How does an antibody hold a surface where greasy strand residues lie among acids and arginines? That was the problem posed by this site on a peptidase A2 domain-containing protein from a Dehalococcoidia bacterium. Every structure and binding outcome here was computed; none was measured.

The target was: MIRGYFLPTNQEAPPPYVIGLIDIPEVGVVGMEVRFLIDTGSDRTLIGDIDSDRMARYYSVNAGNLDEGVPSQGIGGIVSTREAQATLQLEDFSTSLKIDILQPIPGQQPTVPSLLGRDVLSHFALFMEDRTSRVLLLEPAEADNLQVA

The starting antibody Fv, numbered sequentially along each chain, was: VH: EVQLVESGGALVQPGRSLRLSCAASGFTFSDYGMHWVRQAPGKGLEWVSGIRNKSNLAGYADSVKGRFTISRDNAKNSLYLQVNSLRAEDTALYYCVKNNIGGGGGLTGVNLFGYWGQGTLVTVSS VL: DIVMTQFPLSLPVTPGEPASISCRSSQSDYGGQIEAFIDWYLQKPGQSPQLLIYLLSMRASGVPDRFSGSGSGTDFTLKISRVEAEDVGVYYCMQRFYGRTFGQGTRLEIK

Structure prediction before any mutation:
Amino acid sequence: MIRGYFLPTNQEAPPPYVIGLIDIPEVGVVGMEVRFLIDTGSDRTLIGDIDSDRMARYYSVNAGNLDEGVPSQGIGGIVSTREAQATLQLEDFSTSLKIDILQPIPGQQPTVPSLLGRDVLSHFALFMEDRTSRVLLLEPAEADNLQVA
Amino acid sequence: EVQLVESGGALVQPGRSLRLSCAASGFTFSDYGMHWVRQAPGKGLEWVSGIRNKSNLAGYADSVKGRFTISRDNAKNSLYLQVNSLRAEDTALYYCVKNNIGGGGGLTGVNLFGYWGQGTLVTVSS
Amino acid sequence: DIVMTQFPLSLPVTPGEPASISCRSSQSDYGGQIEAFIDWYLQKPGQSPQLLIYLLSMRASGVPDRFSGSGSGTDFTLKISRVEAEDVGVYYCMQRFYGRTFGQGTRLEIK
């Protein structure tokens, strides 16, 4: 069982998060903690520009030297991504994957959070219950033991 | 009960080397990242190094990069720190630290310093 | 590197009174990200450190609800609503967003 949480905000529906450890050996990133927004609408897991800026500033990483990833399109046009081979750990769960790394735009503050996509979420049953503030990623055996009224 | 027992600390001259060891018990060692944190006499805490549970990837504080090497042997439930080219400022109590809170509760996969050993003292003086 | 500065360095308290320990980071956060990665540790006399608060405000297992963490921007606070004799020790904040750095410690003592 992997425990996420809703981030306390003044919003009516706070977003669901899970924290994971990411390793990107080709750029020397080891055990970087990332707060992932759970995003069932994304096919692939993304390091947003907030975390890619942190990588560049404190892990001496220039993601521009990595293989070019699938371009993301947003307000104001196509945004550059890079891809890298990574290892993601969520509690006892670990997987190797190609992650997309969103490049920060020079001169602009980064605003995009990192996203946990279906490439990782598909390993689990996602349980979200706002009334009890529960966000859980359940293994199949744990999901089979749930009682549904 | 989680237990972490450090050994290998000694009084040594500058430029010498030591190997610190930590014997772990009371949890599945291979499921957790491990760290070394040090505390100079009468001073605060300083993270030294960490090692991942499955990939053997390691991170180091800038003050020890190139001189210290962290390693683990999951078959022996043991964590190691090879400390080379010792300097006076490396004088400290070195704690073995288990990542995360508890054996399966809370937020595993984060760099929390959940359980600490008693420490092993390294003294570097001429 | 990020420097974490604690205030006060020494805090004498009468049992039953509240206590407040401040921690300030040298680097501003981006959109509140650093505040999500603030932890607090307690080192009781003659003991190893123990985790008290993680992720800014989450109490570790077995930690009484008289302990609370809060903060925003670069300023973070640990509060004890009523100090007890077993609360004596050195309190350390730690950030783990930009590497891993501890504050210099705050010694809480009984008057």

With heavy-chain R52Y, predicted binding stayed put. In CDR-H2, Arg52 had formed a salt bridge with target Asp23 and a hydrogen bond to Gln89. Tyrosine gave up both and lay against target Val30 and Gly31 in a shifted pose, which perhaps compensated. Arginine stayed.

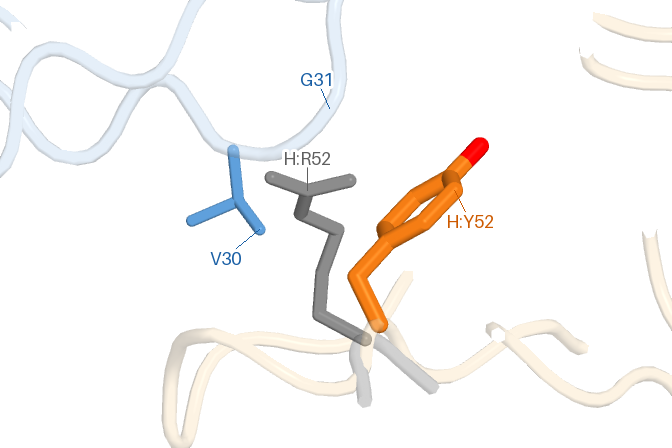
Heavy-chain R52Y by target Val30 and Gly31, with the old binder overlaid on the new pose: old side chain gray, new orange, target blue. Here and below, any dashes link polar atoms that lie close in one sampled model; the discussion ignores those that don't recur across predictions.

The candidate with heavy-chain T108V and light-chain Y98L was likely on par with the parent. Valine, in CDR-H3, lost threonine's contact with target Glu91, while leucine, in CDR-L3, kept target Tyr58 but lost Arg54. Those contacts seemed dispensable, and neither substitution was adopted.

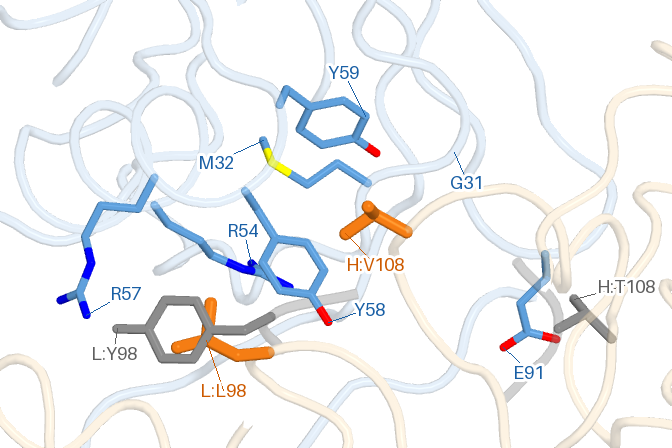
Light-chain Y98L and heavy-chain T108V with target Arg54, Tyr58 and Glu91.

Let's talk about heavy-chain L107M with light-chain Y30P. The pair helped predicted binding and became the parent. In CDR-L1, proline traded tyrosine's hydrogen bond to target Arg57 for contact with target Pro110, and may have stiffened the loop. Met107 found no steady partner, but neighboring Thr108 gained a hydrogen bond to the target's Arg3 backbone. Either substitution could have been responsible.

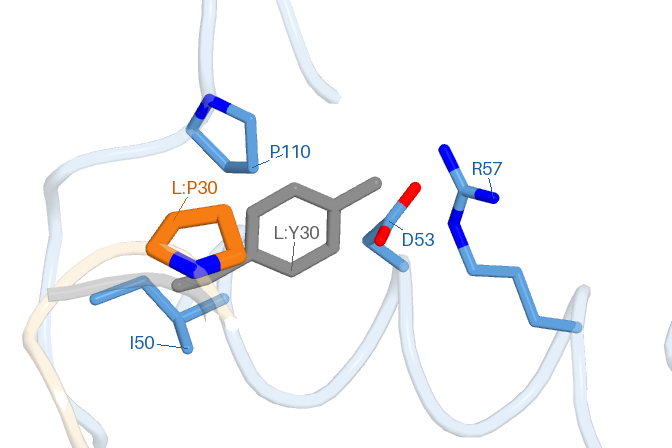
Light-chain Y30P with target Arg57 and Pro110.

The light-chain Q33A candidate's modelled grip was no tighter or looser than before. Glutamine had rested against target Ile50, which alanine only grazed, so that contact probably contributed little. Glutamine remained.

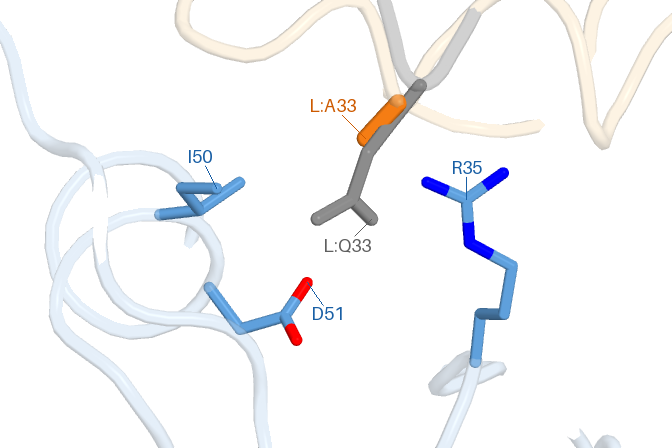
Light-chain Q33A near target Ile50.

The heavy-chain T108G candidate's affinity was estimated to be close to the parent's. Threonine had hydrogen-bonded to target Glu91 and the Arg3 backbone. Glycine reached Glu91 through its own backbone, apparently an even trade, and was not kept.

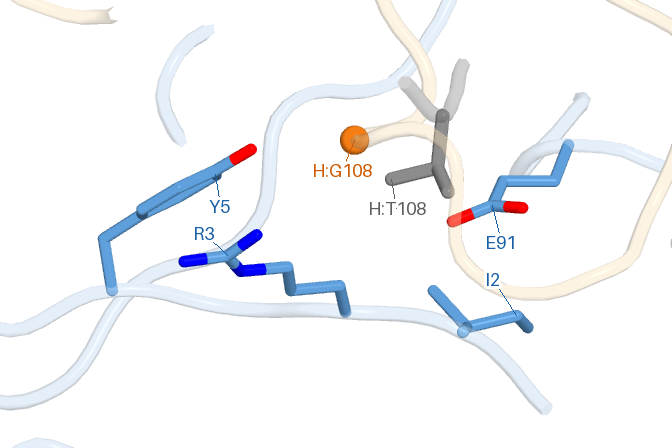
Heavy-chain T108G with target Arg3 and Glu91.

As far as predicted binding went, heavy-chain L57P with light-chain F97L was detrimental. In CDR-H2, Leu57 had covered target Asp23, Pro25 and Val30; proline reached only Val30. Leu97 preserved phenylalanine's contacts with target Arg54. Despite new contacts elsewhere, CDR-H3 lost hydrogen bonds to target Arg3 and Glu33, so the cost may have spread beyond the substituted positions.

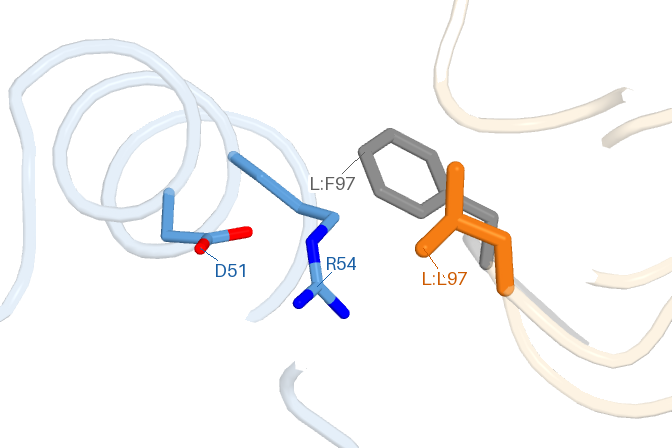
Light-chain F97L with target Asp51 and Arg54.

With light-chain P30Y and R96Y, predicted binding went down. Tyr30 left target Pro110 for Arg57, and uncharged Tyr96 could not sustain arginine's salt bridge to target Glu33. Light-chain Arg100 picked up that acid, but heavy-chain Asn111 lost its backbone bond to it. Disturbing Glu33's partners was one plausible cause, losing the proline another.

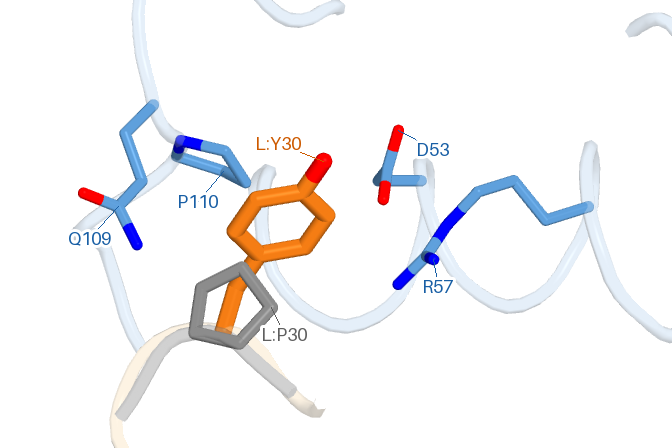
Light-chain P30Y with target Arg57 and Pro110.

Heavy-chain N111L likely bound about as well as the parent and was set aside. Like asparagine, leucine lay against target Leu21 and Glu33 and bonded to Glu33 through its backbone. This CDR-H3 position apparently needed no side-chain amide.

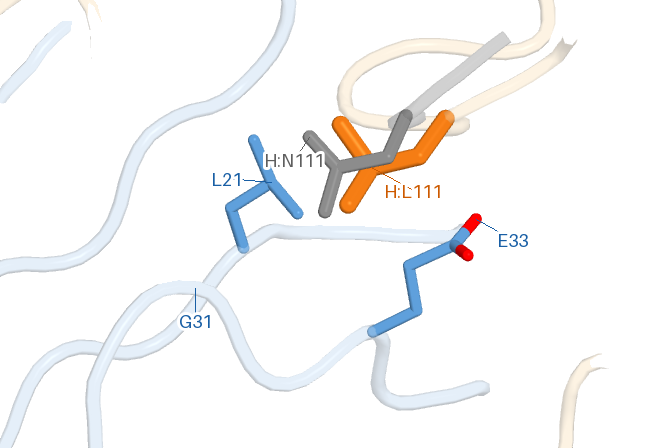
Heavy-chain N111L with target Leu21, Gly31 and Glu33.

Now consider heavy-chain G109F with light-chain R96K, which hurt predicted binding. Gly109 had skimmed target Ile19, Gly20, Glu33 and Glu91; the bulky ring brushed only Glu91. Lysine retained the Glu33 salt bridge. Poor accommodation of the ring was a reasonable suspect, though lysine could not be cleared.

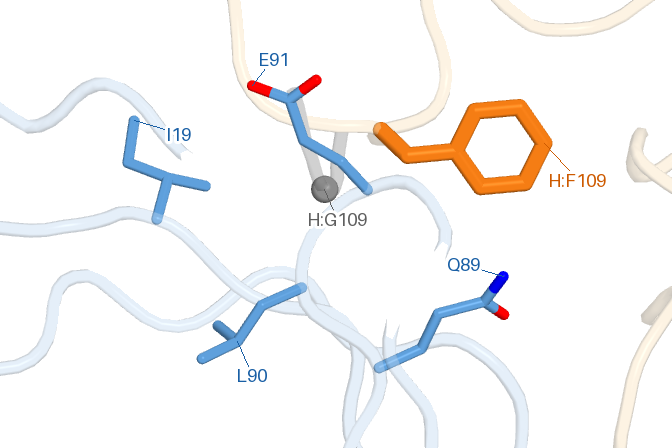
Heavy-chain G109F near target Ile19 and Glu91.

With heavy-chain L57A and light-chain P30L, the computed grip was looser than before. Little alanine kept target Val30 but lost Asp23 and Pro25, while Leu30 touched target Gln109 instead of Pro110. Heavy-chain Thr108 also lost its bond to target Arg3. Less coverage, a floppier loop, or both could have explained the decline.

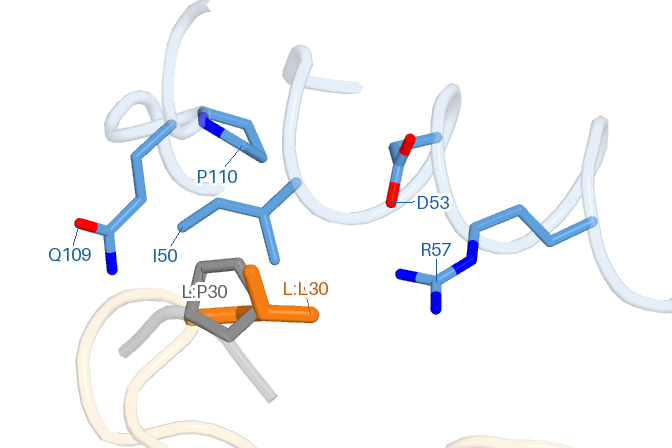
Light-chain P30L with target Gln109 and Pro110.

The candidate carrying heavy-chain N111I and light-chain F97Y had a higher estimated affinity than the parent, and replaced it. Isoleucine kept asparagine's contacts and added target Gly31. Tyr97 met target Arg54 just as phenylalanine had. Since leucine at 111 had been neutral, greasiness alone seemed insufficient; isoleucine's branched shape or tyrosine's hydroxyl may have mattered.

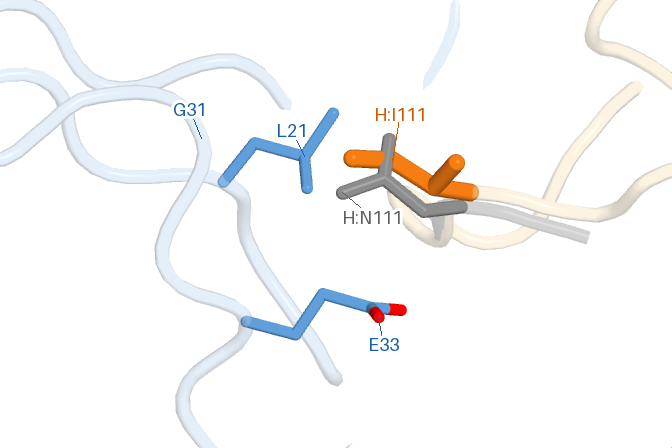
Heavy-chain N111I with target Leu21, Gly31 and Glu33.

For predicted binding, heavy-chain L57M with light-chain Y97T was detrimental. Methionine reached target Val30 as well as leucine's Asp23 and Pro25, and threonine retained the Arg54 contacts. Light-chain Gln33 slipped off target Arg35, but the contacts offered no clear explanation. An aromatic ring beside an arginine may have been worth more than a small side chain there.

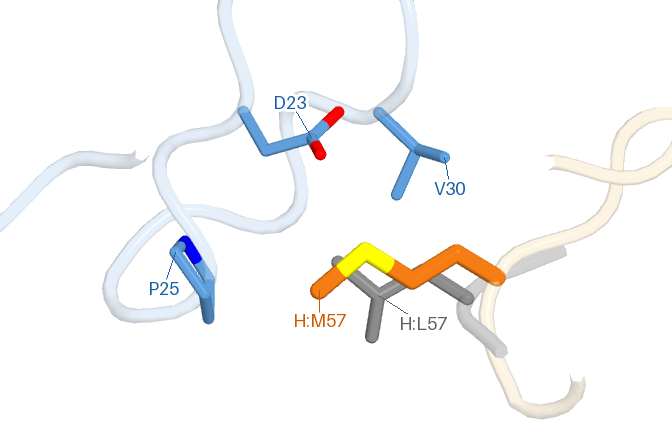
Heavy-chain L57M with target Asp23, Pro25 and Val30.

When light-chain P30L and F37Y were introduced, predicted binding fell. Leu30 lost target Pro110. Tyr37, in CDR-L1, hydrogen-bonded to target Arg35, Arg54 and the Glu33 backbone, but abandoned phenylalanine's hydrophobic partner, Ile19. The pose shifted, heavy-chain Ile111 lost its bond to Glu33, and heavy-chain Asp31 approached the like-charged target Asp92. The new bonds apparently did not repay that disruption.

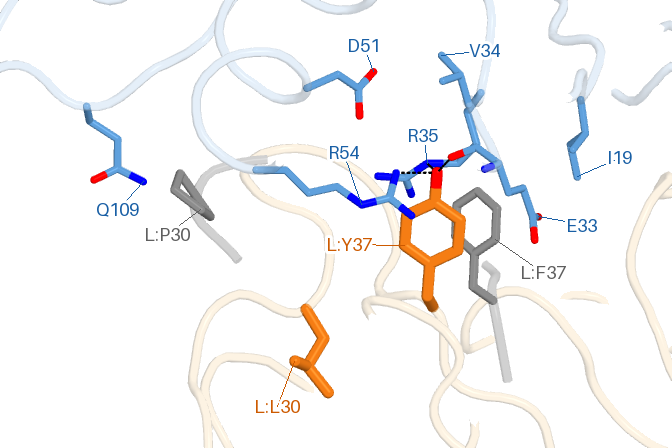
Light-chain F37Y and P30L with target Ile19, Glu33, Arg35, Arg54 and Gln109.

Heavy-chain T108G, made on this newer parent, gave a likely better binder and was carried forward. Here threonine had only grazed the target, so there was less to lose than before. Glycine hydrogen-bonded through its backbone to target Glu91, including that residue's backbone, and heavy-chain Gly106 gained a bond to Glu91 too. Removing the side chain probably let the loop settle closer.

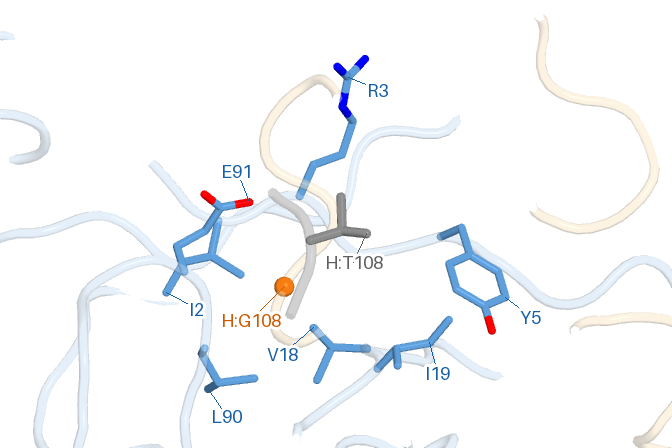
Heavy-chain T108G with target Arg3, Ile19 and Glu91.

Take heavy-chain G109E with light-chain Y97F. This pair hurt predicted binding. Glutamate kept glycine's backbone bond to target Ile19 and added contacts with Leu21, Gln89, Leu90 and Glu91, but heavy-chain Met107 and Gly108 lost their bonds to Glu91. Crowding or repulsion between the acids may have been responsible. Phe97 kept the Arg54 contacts, though its missing hydroxyl might also have counted.

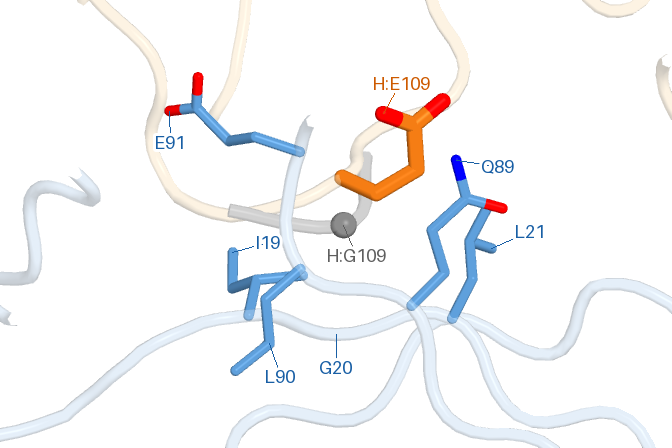
Heavy-chain G109E with target Ile19, Leu21, Gln89, Leu90 and Glu91.

The best design overall carried heavy-chain L107M, T108G and N111I with light-chain Y30P and F97Y. It had a confidently modelled interface and was predicted to bind far better than the start.

Its sequence was: VH: EVQLVESGGALVQPGRSLRLSCAASGFTFSDYGMHWVRQAPGKGLEWVSGIRNKSNLAGYADSVKGRFTISRDNAKNSLYLQVNSLRAEDTALYYCVKNNIGGGGGMGGVILFGYWGQGTLVTVSS VL: DIVMTQFPLSLPVTPGEPASISCRSSQSDPGGQIEAFIDWYLQKPGQSPQLLIYLLSMRASGVPDRFSGSGSGTDFTLKISRVEAEDVGVYYCMQRYYGRTFGQGTRLEIK

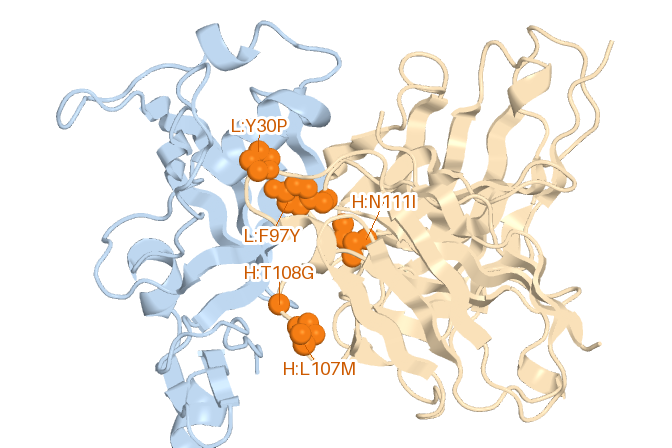
The final complex, target pale blue and binder pale orange, with side chains changed from the start as orange spheres.

So what did this target want? The predictions favored a CDR-H3 that offered backbone to target Arg3, Ile19 and Glu91, with glycines at heavy-chain 108 and 109, followed by a branched hydrophobe at 111 against target Leu21. They favored heavy-chain Leu57 over target Pro25 and Val30. In the light chain, they favored Pro30 against target Pro110, Phe37 on Ile19, Arg96 paired with Glu33, and Tyr97 beside Arg54. Heavy-chain Arg52 and light-chain Gln33 and Tyr98 were more negotiable.

The things to avoid were bulk or negative charge at heavy-chain 109, shrinking heavy-chain 57, replacing light-chain Pro30, and adding hydrogen bonds at the expense of the pose. Those warnings all came from paired substitutions, so the individual preferences remained inferences.